Interviewer: The target is the ribonuclease P protein component from Cyanophyceae.

Target sequence: MALPKANRLKSRHDFQAVFREGLRRNSSHFTLRALKPSSAKKSSLDTAAKTQPADDVQDIPSTLIGVSISTKVSKRAVVRNRIKRQITAAMQQLLPRLAPGWKLVVIVKPTAAESKCGSQQFLQELEQLLAQTEVLHGHS

Starting minibinder: SDFFDFFFEDDEELIEGILDFLQRAKRSGETDLDEIANKMRKLLEQALGDEEAARFLSFVAFFVYPYLDNPYKQSEEDLREILEFALDQVRDDN

This is the structural model for those sequences.
């Protein structure tokens, strides 16, 4: 399972911003770096804008997610790719509960390759890790 | 002190070598940024090749200078994570 394209963090600038300004939280198998949406810069639409209709929706951008996994986790690409797929599948299930506008990088720790962790275990751990930040916005 | 054998362990040795170099530069108080950048570039070109080294440096220089200049802006553990990420990005296996 892959994340939708709209949720994939790809830009070098975005990655640099996450590593420079994002907050950092740890769990057993991951480190999360999470960058809040930029403060609402005055979208200052003062009356100038004509009517509002159409463009209104603007657009809180989708939350973007990237995964980082180094060869320290496993020297075998098959293993690293499997772990990456498990993480992206978990994040895809969590997407409806994420606040928009965040930029997230999930950094995999070597412990993720040593245990026989399944996708459900990673999902639970990622949910708990995200809950330590404002990004997980529960509909409740 | 050659970096030419980059089997799997060499990525970790490369990162530790970079960190050791930066720690020494920070400790000595030498912050001639051109010298530091040139030395890092030579290490990386031997380890990765010219184009990969350039891409690596263009990403990490943004973090190396704050680490050297102000220890409260960039911790060593944060820098290690950043270096590991940048190396993963430039080792695209297609």
């Amino acid at each position: 399972m892959a994340l939708p394209k709209a949720n994939r963090l790809k830009s070098r600038h975005d990655f640099q911003a996450v590593f420079r300004e994002g907050l950092r939280r740890n769990s057993s198998h991951f480190t999360l770096r999470a960058l809040k949406p930029s403060s609402a810069k005055k979208s200052s639409l003062d009356t100038a804008a004509k009517t509002q209709p159409a463009d209104d929706v603007q657009d809180i951008p989708s939350t973007l997610i990237g995964v980082s996994i180094s060869t320290k986790v496993s020297k075998r690409a098959v293993v690293r790719n499997r772990i990456k797929r498990q993480i992206t599948a978990a994040m895809q299930q969590l997407l409806p509960r994420l606040a928009p506008g965040w930029k997230l990088v999930v950094i995999v720790k070597p412990t993720a390759a040593e245990s026989k962790c399944g996708s459900q275990q990673f999902l639970q751990e990622l949910e708990q890790l995200l809950a330590q930040t404002e990004v997980l916005h529960g509909h409740s | 002190s050659d970096f030419f054998d980059f089997f799997f362990e060499d990525d970790e040795e490369l990162i530790e070598g970079i960190l050791d170099f930066l720690q020494r530069a920070k400790r000595s108080g030498e912050t001639d940024l051109d010298e530091i950048a040139n030395k890092m570039r030579k290490l990386l070109e031997q380890a990765l090749g010219d184009e990969e080294a350039a891409r690596f440096l263009s990403f990490v220089a943004f973090f190396v200078y704050p680490y050297l200049d102000n220890p409260y802006k960039q911790s060593e553990e944060d820098l290690r994570e950043i270096l590991e990420f940048a190396l993963d990005q430039v080792r695209d296996d297609n």

Designer: Every structure and outcome here comes from computer prediction, not measurement.

Interviewer: The first candidate combines F62M, D78L and R80M. What do the original residues touch?

Designer: F62 rests against target Q16 and R20, D78 forms a salt bridge with target R33, and binder R80 grazes target K72. Together the replacements are predicted to weaken binding greatly. No reliable bound arrangement emerges, so the cause cannot be pinned on any one of them.

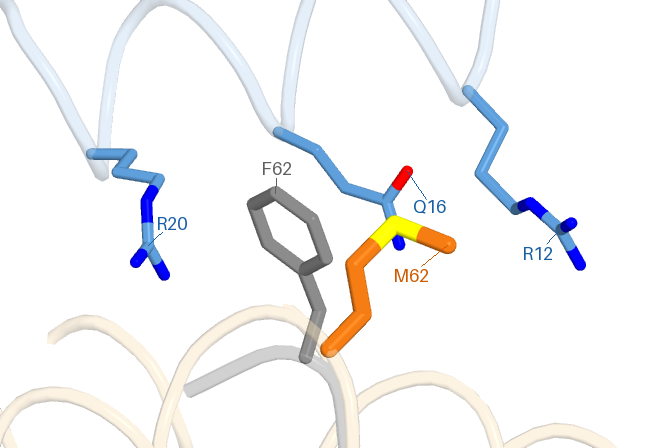
F62M overlaid on the earlier pose near target R12, Q16 and R20, with the old side chain gray, the new one orange and target residues blue. Here and below, any dashes link polar atoms that lie close in one sampled model; only those that persist from model to model count as bonds in the text.

Interviewer: What about F59D with E77D?

Designer: F59 lies against target R12, F15 and Q16, its backbone hydrogen-bonding to Q16, while E77 only brushes target R24. The modelled interface deteriorates sharply, leaving the binder's placement uncertain. I suspect the exchange of a packed ring for a small charged group, though E77D may contribute.

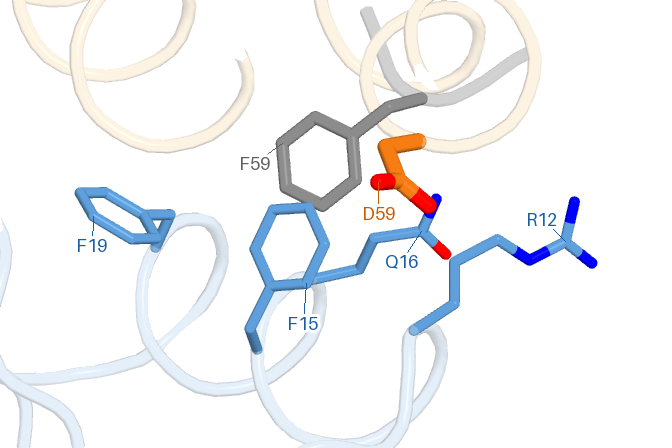
F59D beside target R12, F15, Q16 and F19.

Interviewer: And D11N alone?

Designer: D11, in the binder's second helix, hydrogen-bonds to target T71. Predicted binding is essentially unchanged. Asparagine keeps only a faint contact with T71, and binder D78 loses its bridge to target R33, suggesting that neither interaction is essential. We keep the starting design.

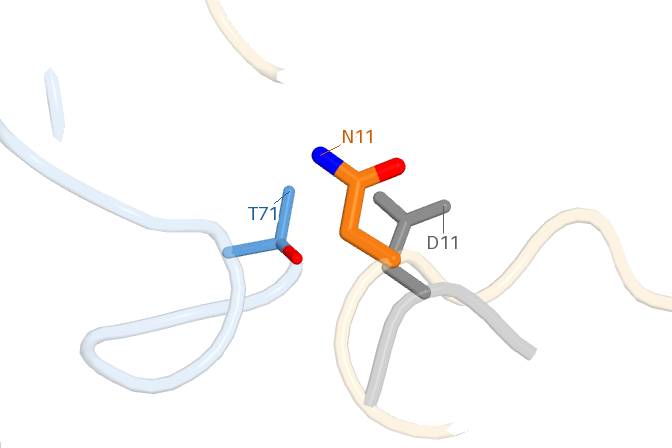
D11N beside target T71.

Interviewer: How does F85M fare?

Designer: F85, in the fifth helix, sits against target F15, F19 and S68. This replacement is predicted to be very harmful, and no dependable pose remains. Methionine is hydrophobic too, so the site probably needs the shape of a flat, rigid ring as well.

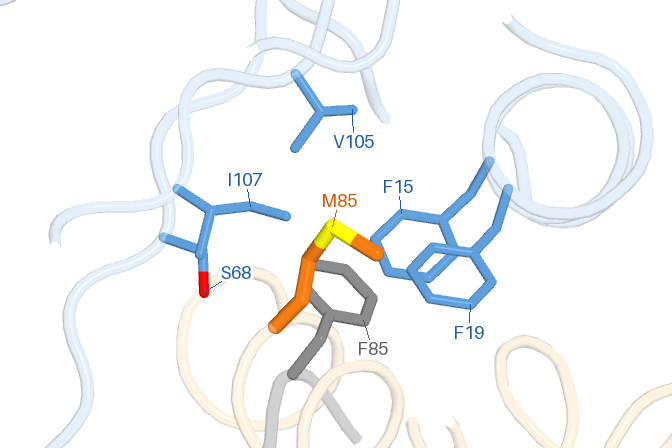
F85M among target F15, F19, S68, V105 and I107.

Interviewer: Suppose we pair F8E with D78S.

Designer: F8 leans on target K75, and D78 bridges to target R33. The pair is predicted to be harmless, without a real gain. E8 forms a salt bridge with target R80, while S78 scarcely reaches R33 and binder E81 loses its bridge there. The new charge pairing may offset the losses, or all may matter little. Neither replacement is kept.

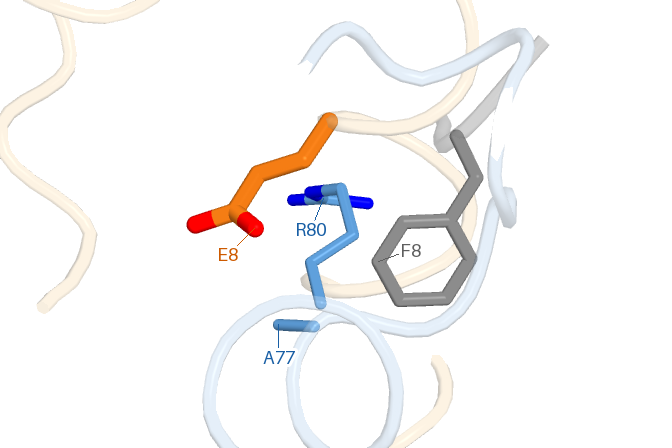
F8E near target A77 and R80, with the old binder overlaid on the new pose.

Interviewer: What does F59M do by itself?

Designer: It removes the fourth-helix ring lying against target R12, F15 and Q16. Predicted binding is reduced, and the new contacts cannot be trusted. An aromatic face can suit both arginine and phenylalanine neighbours, which a flexible methionine may do less well.

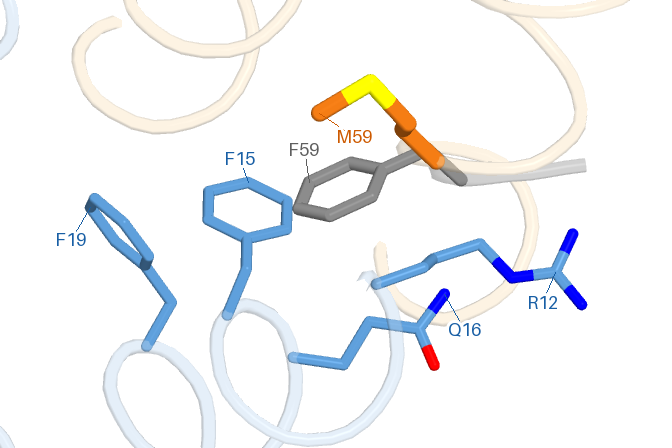
F59M beside target R12, F15, Q16 and F19.

Interviewer: Take E12Q, F63Q, D78T and E81L together.

Designer: E12 touches target K72, and F63 covers target Q16, F19 and R20. D78 and E81 both bridge to target R33, with E81 also pairing with target R24. The combination is predicted to weaken binding severely and yields no convincing complex. Losing an aromatic contact along with acids facing arginines could explain it, but their shares are unknown.

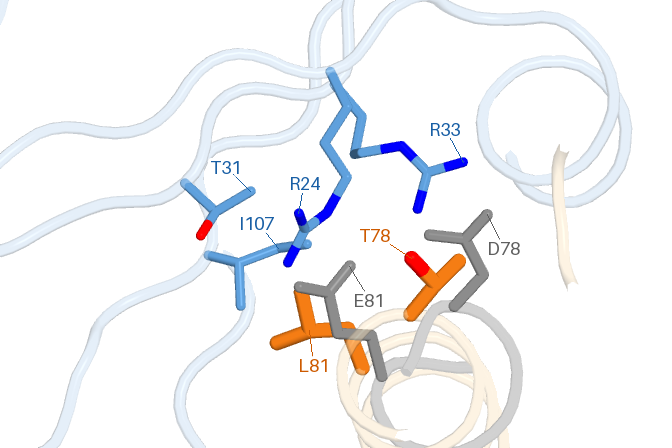
E81L and D78T overlaid on the earlier pose near target R24, T31, R33 and I107.

Interviewer: How about F62L, F63L, E81D and F85H?

Designer: Those phenylalanines collectively cover target F15, Q16, F19, R20 and S68, and E81 pairs with target R24 and R33. Predicted binding is greatly reduced, with no trustworthy docking. Leucine lacks a flat face, histidine is more polar and aspartate has less reach than glutamate; any of these might matter.

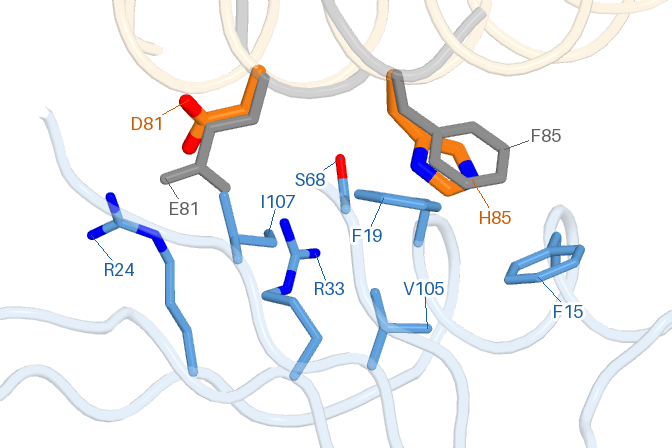
F85H and E81D overlaid on the earlier pose near target F15, F19, R24, R33 and S68.

Interviewer: What happens with F59Y and F85L?

Designer: Both original rings touch target F15, with F59 also meeting target R12 and Q16, and F85 target F19 and S68. The modelled interface deteriorates badly, and the pose is unresolved. Given the methionine result at binder position 85, leucine is the likelier cause, although this pair cannot clear tyrosine.

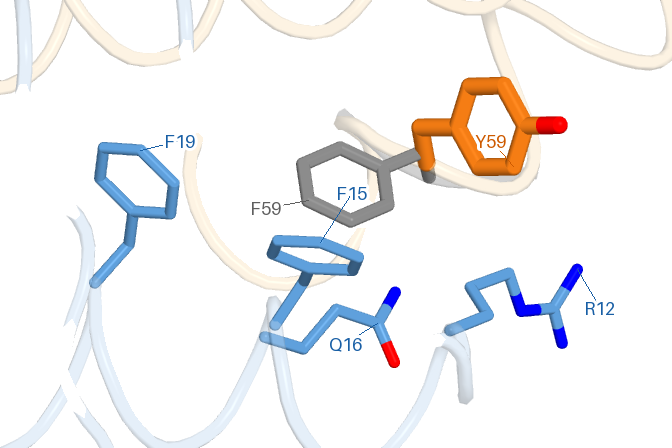
F59Y overlaid on the earlier pose near target R12, F15, Q16 and F19.

Interviewer: And F62P alone?

Designer: F62, in the fourth helix, rests on target Q16 and R20. The replacement is predicted to strengthen binding, making this the best design so far. Proline hardly touches Q16, but binder S58 gains a backbone hydrogen bond to that residue. Proline restricts the backbone and often bends helices, so it may reposition its neighbours; its own contacts do not explain the gain.

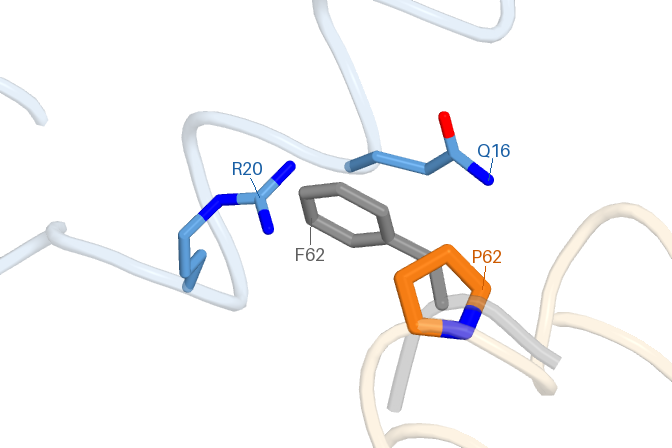
F62P beside target Q16 and R20.

Interviewer: With P62 in place, what about D11M, E12Q, L22A and D88Q?

Designer: D11 hydrogen-bonds to target T71, E12 grazes target K72, and D88 skims target S68, I69 and S70. L22 has no stable target contact. This set is predicted to be harmful and is dropped. M11 loses T71, Q12 settles against K72, and Q88 lightly touches target I69, T71 and R80. A22 stays uninvolved, and binder D78 loses its bridge to target R33. Removing several acids may be costly against this basic target, or the smaller alanine may loosen the binder's fold.

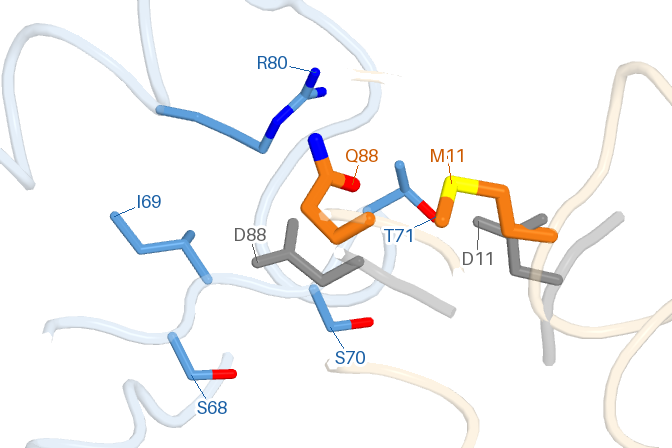
D88Q and D11M near target S68, I69, S70, T71 and R80.

Interviewer: Consider F59M, F85Y, R91I and D93N.

Designer: F59 now contacts target R12, F15, Q16 and F19, and F85 meets target F15, F19 and S68. R91 has no lasting partner on the target, while D93 bridges to target R80. Predicted binding is reduced drastically, without a credible pose. F59M is already unfavorable alone in the starting design, so we cannot simply blame the added hydroxyl of Y85.

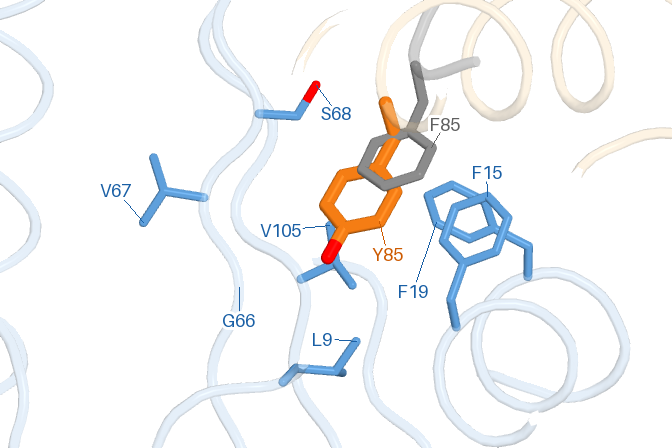
F85Y among target F15, F19, V67, S68 and V105.

Interviewer: What do I82Y and A86I bring?

Designer: Both positions lie in the fifth helix, where I82 touches target F19 and A86 makes no steady target contact. The modelled interface improves, and this becomes the best design so far. Y82 spreads across target F15, Q16 and F19, and I86 reaches F15. Binder E77 gains a salt bridge with target R24, and D11 a backbone hydrogen bond to target T71. Binder F59 gives up its packing on Q16 and F19, and S58 its bond to Q16. The larger side chains probably cover the aromatic patch more fully, though the credit belongs to the pair.

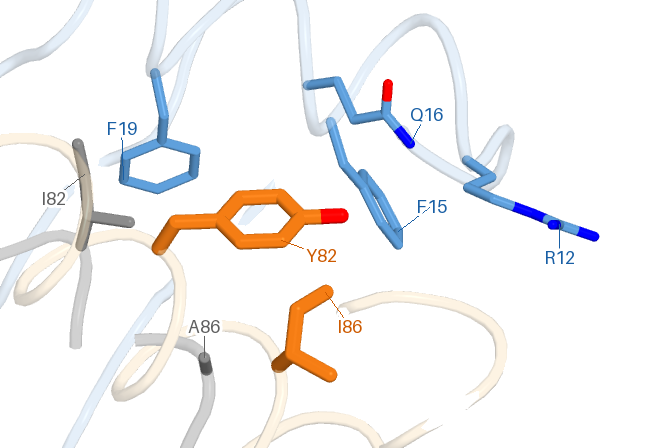
I82Y and A86I beside target R12, F15, Q16 and F19.

Interviewer: On that background, what about E12Q, F59Y, D88Q and Q89Y?

Designer: E12 lies against target K72, and F59 against target R12 and F15. D88 touches target I69, hydrogen-bonds to its backbone and bridges to target K84; Q89 hydrogen-bonds to the backbone of target V67. The set is predicted to be helpful, and all of it joins the best design so far. Q12 and Y59 retain their predecessors' packing, Q88 takes over the V67 bond, and Y89 reaches F15. Extra coverage of F15 may outweigh the lost salt bridge. E12Q, F59Y and D88Q each also appear in unfavorable combinations, so a group's outcome is no verdict on each member.

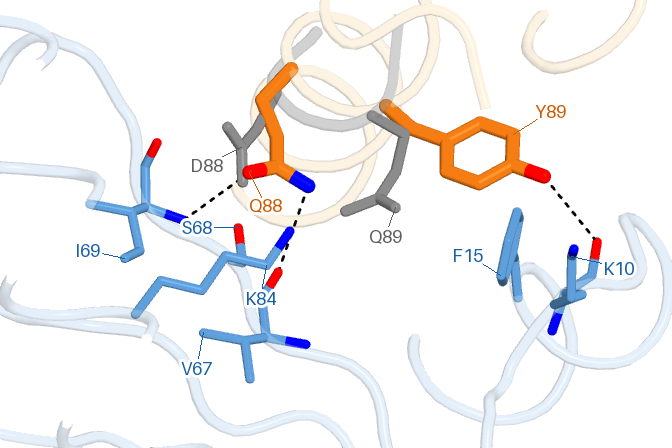
D88Q and Q89Y near target F15, V67, S68, I69 and K84.

Interviewer: How do D50K, P71K and Y72V compare?

Designer: None of these binder residues touches the target consistently; D50 is in the fourth helix and the others are in a loop. They are predicted to strengthen binding, and the best design so far takes them all. V72 now rests against target R20, and binder Q74 hydrogen-bonds to that arginine. Neither new lysine finds a steady target partner. A reshaped loop may be responsible, but no replacement is isolated.

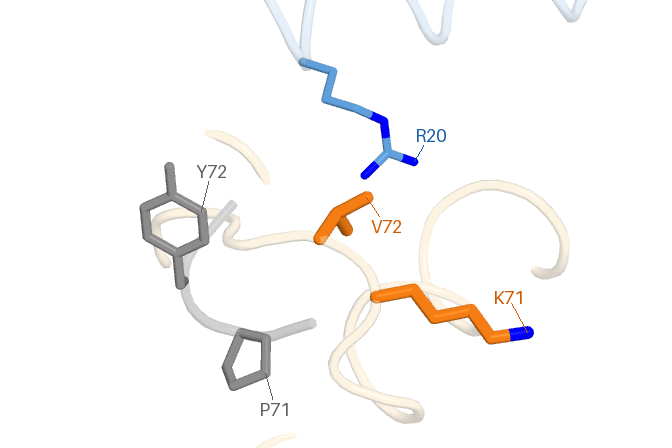
Y72V and P71K near target R20, with the old binder overlaid on the new pose.

Interviewer: What about R80Q with F85W?

Designer: Binder R80 brushes target K72, while F85 nestles against target F15, F19, S68 and V105. Predicted binding is reduced, so neither is kept. Q80 still only grazes K72. W85 keeps F15 and F19 but trades S68 and V105 for target R12, and binder Y59 and Y82 lose their packing on F15. Despite new contacts elsewhere, including a hydrogen bond from Y82 to target Q16, the larger ring seems to crowd its neighbours. R80Q could also contribute.

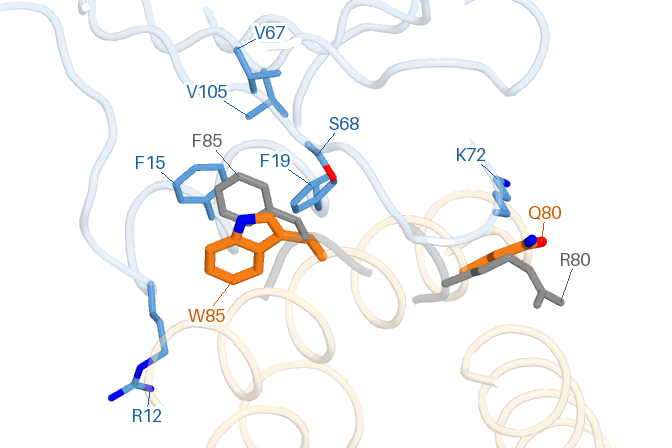
F85W and R80Q near target R12, F15, F19, S68, K72 and V105.

Interviewer: And F3Y?

Designer: F3, near the binder's amino terminus, has no regular contact with the target. Predicted binding is about the same. Tyrosine makes none either, which probably explains the indifference, and F3 stays.

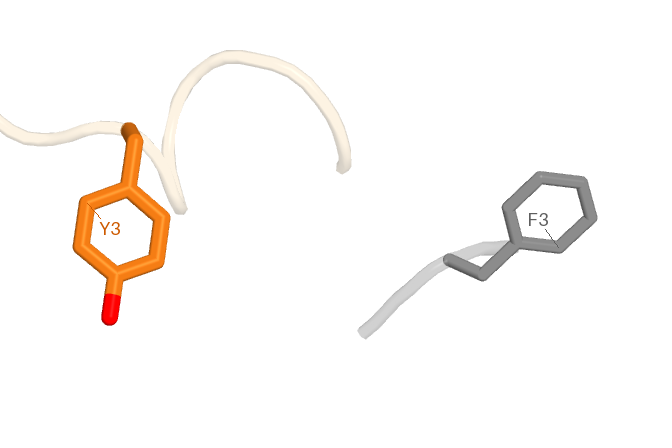
F3Y with the old binder overlaid on the new pose and no target residue close enough to draw.

Interviewer: Which design is best overall?

Designer: The one carrying E12Q, D50K, F59Y, F62P, P71K, Y72V, I82Y, A86I, D88Q and Q89Y. Its predicted binding is greatly improved over the start, and its interface is modelled with confidence.

Final sequence: SDFFDFFFEDDQELIEGILDFLQRAKRSGETDLDEIANKMRKLLEQALGKEEAARFLSYVAPFVYPYLDNKVKQSEEDLREYLEFILQYVRDDN

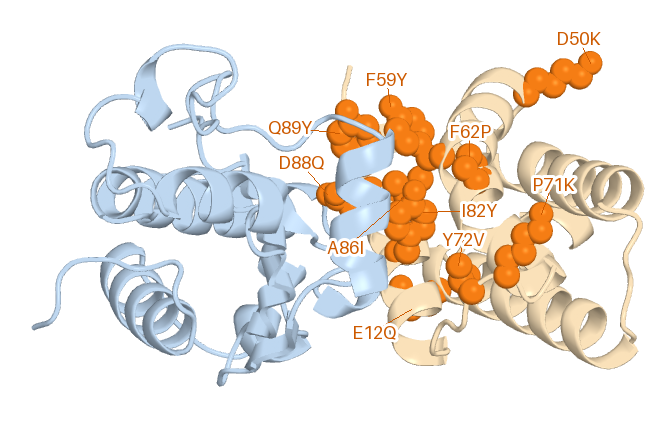
The final complex, with the target pale blue, the binder pale orange and side chains that differ from the start shown as orange spheres.

Interviewer: So what does this target want from a binder?

Designer: The predictions favor broad, mostly aromatic coverage of target F15 and F19, supplied by binder Y59, F63, Y82, F85, I86 and Y89. Position 85 appears to need phenylalanine, since every candidate replacing it fares worse, although only methionine is examined alone. Position 59 suits phenylalanine or tyrosine, while proline is preferred to phenylalanine at 62.

Around that core, the favored design has acids facing basic residues: binder E77, D78 and E81 at target R24, the latter pair also at target R33, binder E84 at target K72, and binder D10 at target K75. Some of these bridges appear dispensable. Binder V72 and Q74 offer packing and hydrogen bonding to target R20, and Q88 offers an amide to the backbone of target V67.

The predictions argue against methionine at binder positions 59 and 85 and, more tentatively, against a charge at 59, a bulkier ring at 85, or stripping several interface acids at once.